The target is a cupin from Rhizobiaceae, with the sequence MASESQSIVLGPDGGRRYDMGAIQAVFKADGPETQGRFSISEWWVEARHEGPGAHKHDDNDEIFYVIEGAASILVGDAWHQMAKGSICVIPRGTMHDFRNASTSRMGLLNVFVGGPFEEMMPAIVDWYCDNPAKRLD

The starting design is a 63-residue minibinder, with the sequence MEREKFRFSSKEELREFLKSVPEEYAVVVEIEDGTLYYILGPGNVDFPSEGEFTALVVRRERR

Predicted structure:
């Protein structure tokens, strides 16, 4: 019965963690657990740090919701300043980025709709080994 | 192959390379201005026509 959905209930410490220095990700739900429909992760960025840099993916829509602090989020060619509780929906193929221009830690809840983006994480972590997140001035 | 970097000077060479990458790998492509493309599997990604491309190839994480 490969098509059945499963329930996912995690405490605050649950999930698979990826450490990229000033950026950390915690995946709370992976694609296989949702029959390939989506994955859910938290993304944390230290004060005054850039994020991953402008990027895009053709296989996922992305949803960001600000759970802590304030975020600067690039959507297309424009940066948006998002207070705690703000949301944005980024259709696949749209250039995006995020960064923390504030003096406190920033946290985002993220949903990847579509392909199994979490499988990308080893490449992303490896990228940060050679390309640490930069501080903002 | 656990981790490899490749450089290309044309969009055409990059696209042919991406078609050759086995499905168990993920690719990060950096274009000349620092923009990143995250690639899982074959696709029709529209890259800029000119400039240098760096591709980092790393095994995907399977669950």
């Amino acid at each position: 019965m490969a098509s059945e959905s499963q329930s996912i209930v995690l405490g605050p410490d649950g999930g698979r963690r990826y450490d990229m220095g000033a950026i950390q990700a915690v995946f709370k739900a992976d694609g296989p657990e949702t029959q390939g429909r989506f994955s859910i992760s938290e993304w944390w960025v230290e004060a005054r740090h850039e994020g991953p840099g402008a990027h895009k993916h053709d296989d996922n829509d992305e949803i960001f919701y600000v759970i802590e602090g304030a975020a600067s989020i690039l959507v297309g060619d424009a940066w948006h300043q998002m207070a705690k509780g703000s949301i944005c929906v980024i259709p696949r193929g749209t250039m995006h980025d995020f960064r923390n221009a504030s003096t406190s830690r920033m946290g985002l809840l993220n949903v990847f709709v579509g392909g199994p983006f979490e499988e990308m994480m080893p490449a992303i972590v490896d990228w940060y080994c050679d390309n640490p997140a930069k501080r903002l001035d | 192959m656990e981790r490899e970097k490749f450089r290309f000077s044309s969009k055409e060479e990059l696209r042919e390379f991406l078609k050759s990458v086995p499905e168990e790998y993920a690719v990060v492509v950096e274009i000349e201005d620092g923009t990143l493309y995250y690639i899982l599997g074959p696709g029709n990604v529209d890259f800029p026509s000119e400039g240098e491309f760096t591709a980092l190839v790393v095994r995907r994480e399977r669950r």

The site combines a helical surface of the target, from Phe117 to Asp130, with a loop running from Pro52 to Asp58. In the starting design, strand 3 of the binder lies along this loop, and its Tyr38 and Leu40 rest on the target's Phe117 and Met120. Strands 2 and 4 cover Ala123 and Trp127 of the target, while the binder's charged ends reach Arg16, Asp30, Glu119, Asp126 and Asp130. All structures and changes in binding described here come from computation, and none from measurement.

The first step combines L36K, L40R and V58H, and is predicted to be deleterious. No reliable pose emerges for the variant. In the starting design, Leu36 lies against the target's Trp127, Leu40 against Phe117 and Met120, and Val58 against Pro122 and Ala123. Charged or polar groups probably suit these largely nonpolar surfaces poorly, although no single substitution can be blamed.

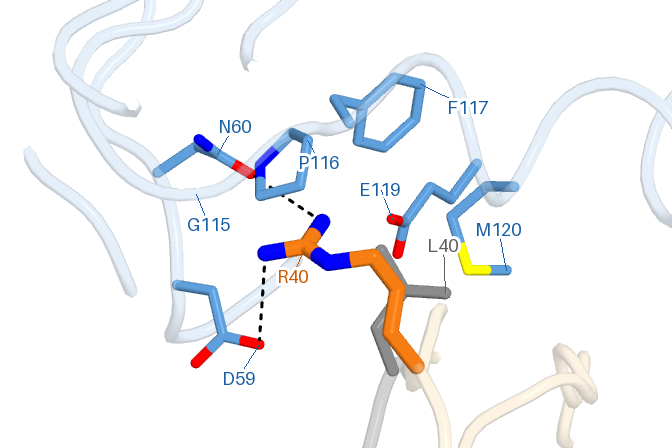
L40R beside target Phe117, Glu119 and Met120, with the old side chain in gray, the new one in orange and the target's residues in blue. The close-ups each come from a single predicted structure, whose polar contacts are dashed; some don't hold up in repeat predictions, and the text doesn't count them.

Y38Q and R63D follow, with a strongly negative predicted effect and an uncertain pose. Glutamine lacks the ring that Tyr38 sets among the target's His55, Phe117, Met120 and Ile124. In the binder's tail, aspartate replaces an arginine that pairs with target Asp30 but also lies near Arg16. Lost packing and repulsion from Asp30 are both plausible causes.

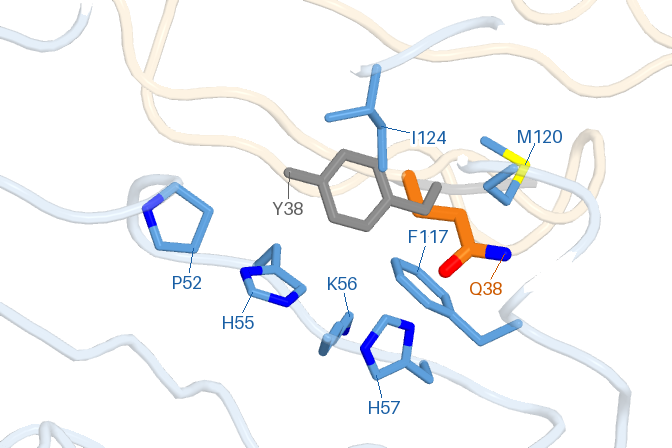
Y38Q among target His55, Phe117, Met120 and Ile124.

The pairing of K5E with Y38F is predicted to be beneficial, and becomes the working design. Phe38 keeps the tyrosine's contacts and adds the target's His57, while nearby Leu40 gains Pro116. Glu5, in strand 1, loses the lysine's salt bridge to target Asp130. The contacts suggest that this pocket prefers a ring without a hydroxyl, though the two substitutions are not separated.

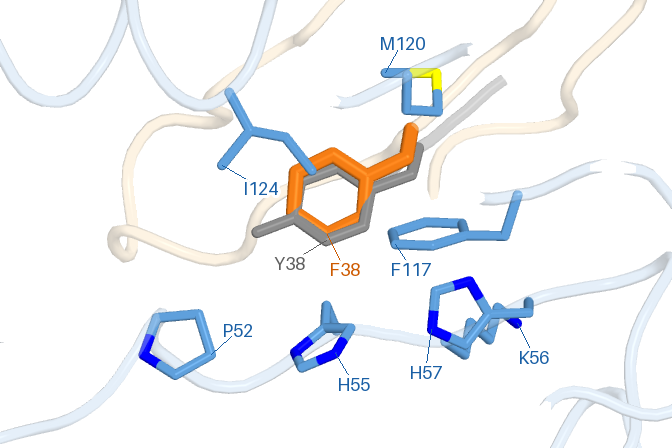
Y38F among target His55, His57, Phe117, Met120 and Ile124.

On its own, E61L is predicted to be neutral and is not retained. In the binder's tail, leucine gives up the glutamate's hydrogen bond to target Tyr18 and leans on Glu118 instead, keeping the packing on Pro122 and the backbone hydrogen bond to Glu119. The exchange appears to be an even one.

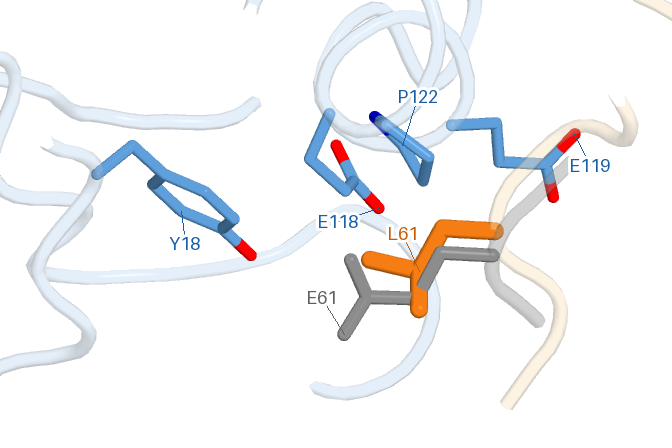
E61L near target Tyr18, Glu118, Glu119 and Pro122.

The next step brings together E5K, E61L and R63Q. Its predicted effect is positive, and all three enter the working design. Lys5 restores the salt bridge to target Asp130, and Leu61 sits as it did in the previous step. Gln63 trades the arginine's salt bridge with target Asp30 for a hydrogen bond, touches Pro32, and removes a positive charge from beside Arg16. Since E61L alone makes little difference, the gain probably involves Lys5, Gln63 or both.

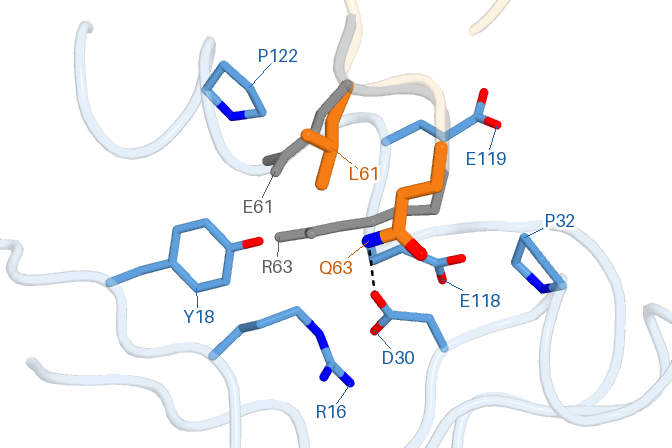
E61L and R63Q with target Arg16, Asp30, Pro32, Glu119 and Pro122.

R15E together with I31A is predicted to be beneficial, and both are carried forward. Neither position, in the binder's helix and strand 2 respectively, makes lasting contact with the target before or after. Elsewhere, strand 3 engages the target loop differently: Leu36 gains Pro52 and a backbone hydrogen bond to Lys56, Tyr37 meets Lys56, and Thr35 leaves Ala54. The binder's Glu30 also withdraws from Trp127. Any effect is presumably indirect, and the contacts do not establish its cause.

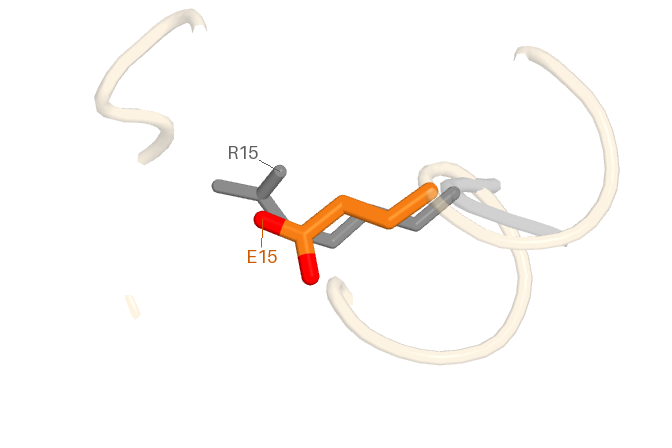
R15E, with no target residue near enough to be drawn.

For E30Y, in strand 2, the predicted effect is negative. The tyrosine rests on target Trp127, which the glutamate only grazes, but Leu36 loses its backbone hydrogen bond to the target's Lys56. The bulky ring may gain its contact at the expense of the neighbouring strand's fit.

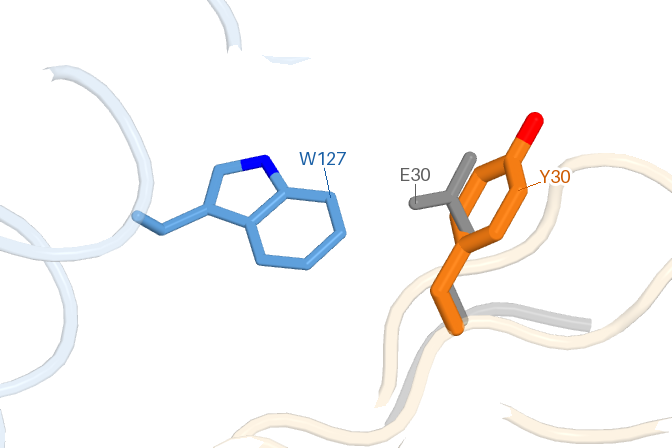
E30Y beside target Trp127.

S20E is predicted to be neutral, leaving the working design unchanged. Neither serine nor glutamate engages the target from this position in the binder's helix, so the added charge has no evident partner there.

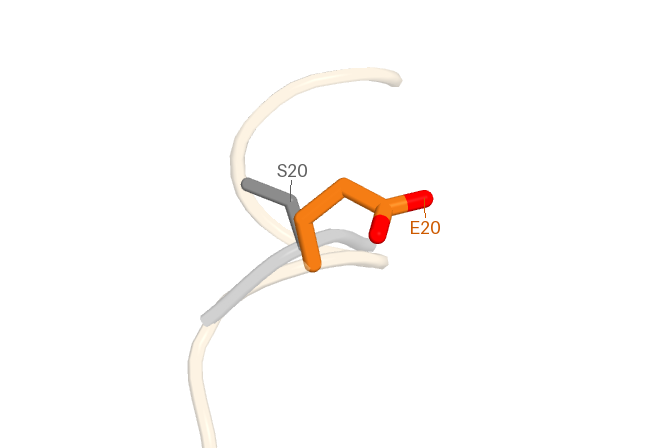
S20E, with no target residue within drawing distance.

With V45Y, the prediction is again of no appreciable change, and valine stays. This binder loop position goes from brushing target Asp58 to packing against it, with a backbone hydrogen bond to Lys56, while Gln63 loses Pro32. Additional contact at this edge of the site brings no clear benefit.

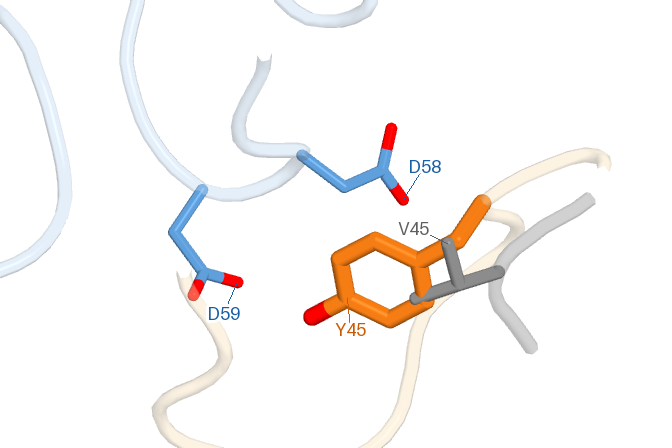
V45Y near target Asp58 and Asp59.

Combining F38I, V45R and R62D is predicted to be strongly deleterious. The variant cannot be placed with confidence, so its explanation rests on the old contacts. Branched isoleucine is unlikely to fill the space that Phe38 occupies between the target's histidines and its helical surface. Aspartate at binder position 62 replaces a salt bridge to Glu119 with a potential repulsion. The part played by Arg45, near target Asp58, is unknown.

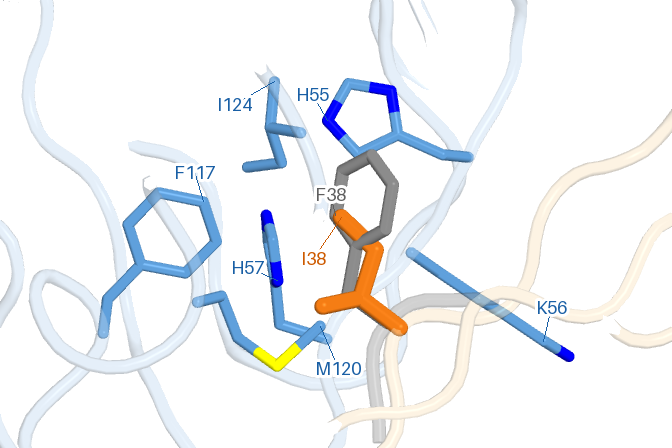
F38I among target His55, His57, Phe117, Met120 and Ile124.

L61R with Q63R has a negative predicted effect. Arg61 forms a salt bridge to target Asp30 and a hydrogen bond to Tyr18, but it also approaches the like charge of Arg16. Arg63 loses the glutamine's hydrogen bond to Asp30 and scarcely reaches Pro32. The new polar contacts seem insufficient to offset these costs, which may include crowding positive charge into an already basic tail.

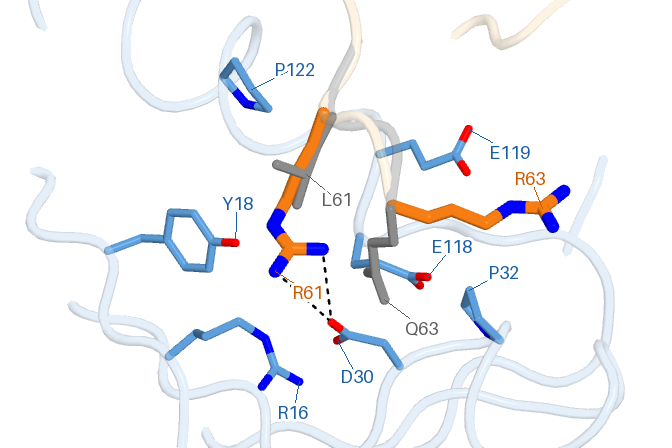
L61R and Q63R with target Arg16, Tyr18, Asp30 and Pro32.

A large negative effect is predicted for L36Y with L61I, and no dependable pose is obtained. In the working design, Leu36 fits among the target's Pro52, His55 and Trp127 while its backbone bonds to Ala54 and Lys56. Tyrosine may be too large to preserve that arrangement. Branching close to the backbone in Ile61 could also disturb the hydrogen bond to target Glu119.

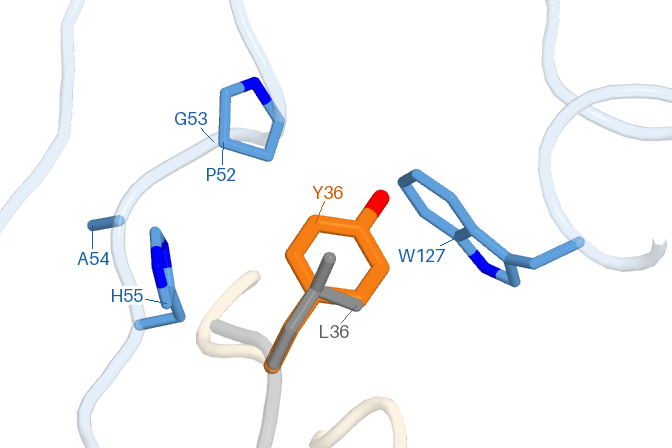
L36Y among target Pro52, Ala54, His55 and Trp127.

The single substitution Y37E is predicted to be beneficial and joins the working design. Like the tyrosine, this strand 3 glutamate lies against target Lys56, though it also comes near the like charge of Asp58. Elsewhere in the binder, Asp46 gains a backbone hydrogen bond to Lys56, Glu30 a hydrogen bond to Trp127, and Leu40 contact with Pro116. Glu37 makes no salt bridge here, so the benefit may reflect looser attraction to the lysine or better seating of the whole sheet.

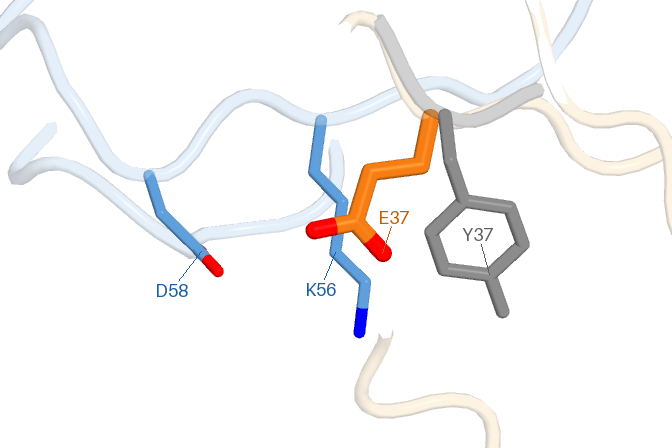
Y37E beside target Lys56 and Asp58.

When F38E accompanies D46E, the predicted effect is negative. Both Glu46 and Glu37 now form salt bridges with target Lys56. However, Glu38 loses His55, Ile124 and the backbone bond to Lys56, and the binder's Leu36 and Glu30 lose their links to Pro52 and Trp127, respectively. Putting a carboxylate in place of the ring, against Phe117 and Met120, probably costs more than the salt bridges return.

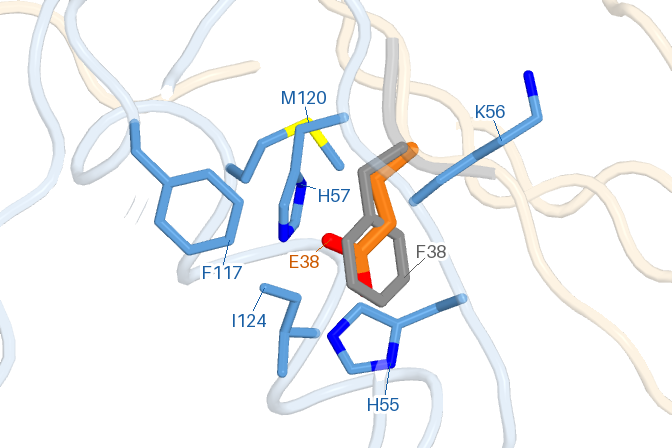
F38E among target His55, His57, Phe117, Met120 and Ile124.

F47Y, V58L and R60K are chemically conservative, and together they are predicted to be strongly deleterious. The pose is again unresolved. In the working design, Phe47 touches the target's Lys56, Val58 sits over Pro122, Ala123 and Asp126, and Arg60 pairs with Glu119. Leucine may crowd the helix, lysine may pair less well, or the new hydroxyl may be poorly accommodated; the step cannot distinguish these possibilities.

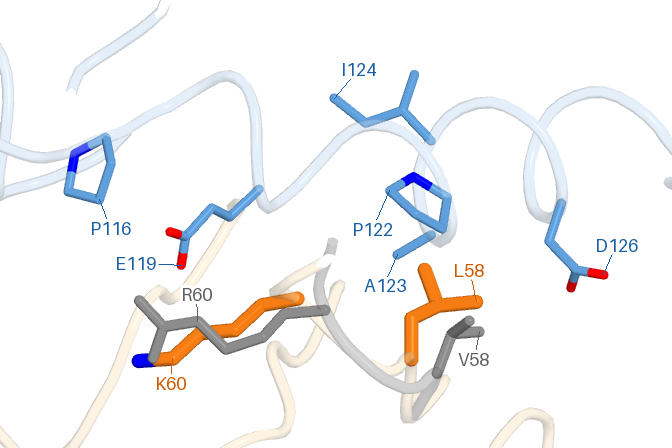
V58L and R60K, overlaid on the earlier design's pose, near target Glu119, Pro122, Ala123 and Asp126.

For L56F with L61M, the predicted effect is strongly negative. Met61 retains the leucine's contacts with the target's Glu118, Glu119 and Pro122. In strand 4, Phe56 stays on target Trp127 but shifts from Asp126 to Asp130. The larger ring may fit poorly against the helix, but these modest contact changes do not account for so large a loss.

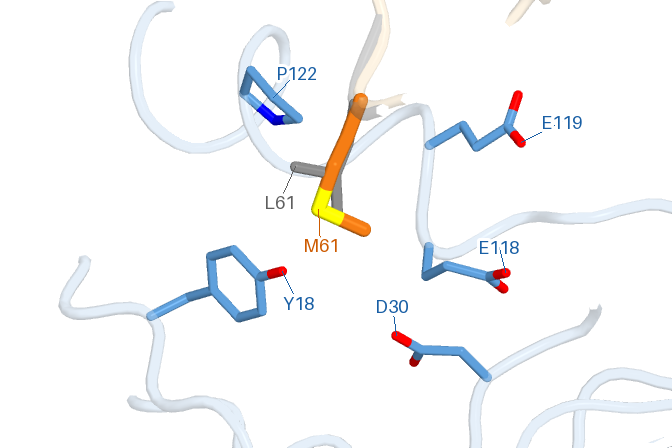
L61M near target Glu118, Glu119 and Pro122.

The best design overall is therefore the one reached with Y37E. It carries R15E, I31A, Y37E, Y38F, E61L and R63Q, has a confidently modelled interface, and is predicted to bind far better than the starting design. Its sequence is MEREKFRFSSKEELEEFLKSVPEEYAVVVEAEDGTLEFILGPGNVDFPSEGEFTALVVRRLRQ

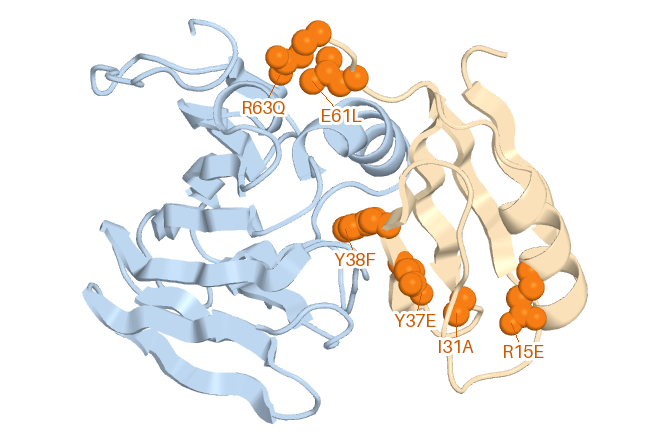
The final complex, with the target in pale blue, the binder in pale orange and side chains that differ from the start as orange spheres.

Against this target, the predictions favor a nonpolar centre anchored by an aromatic ring at binder position 38, preferably phenylalanine, among the target's His55, His57, Phe117, Met120 and Ile124. Around it, the binder's Leu36, Leu40, Leu56, Val28 and Val58 provide moderately sized aliphatic side chains, while the strand 3 backbone bonds to target Ala54 and Lys56. At the rim, the favored design places Arg3 and Lys5 by the target's Asp126 and Asp130, Arg60 and Arg62 by Glu119, Glu37 by Lys56, and uncharged Gln63 by Asp30. Binder position 61 accepts leucine or glutamate.

The predictions disfavor tyrosine at binder position 30. With less certainty, because these substitutions come in combinations, they also argue against losing the ring at position 38, enlarging or charging the surrounding aliphatic residues, and adding positive charge near the target's Arg16.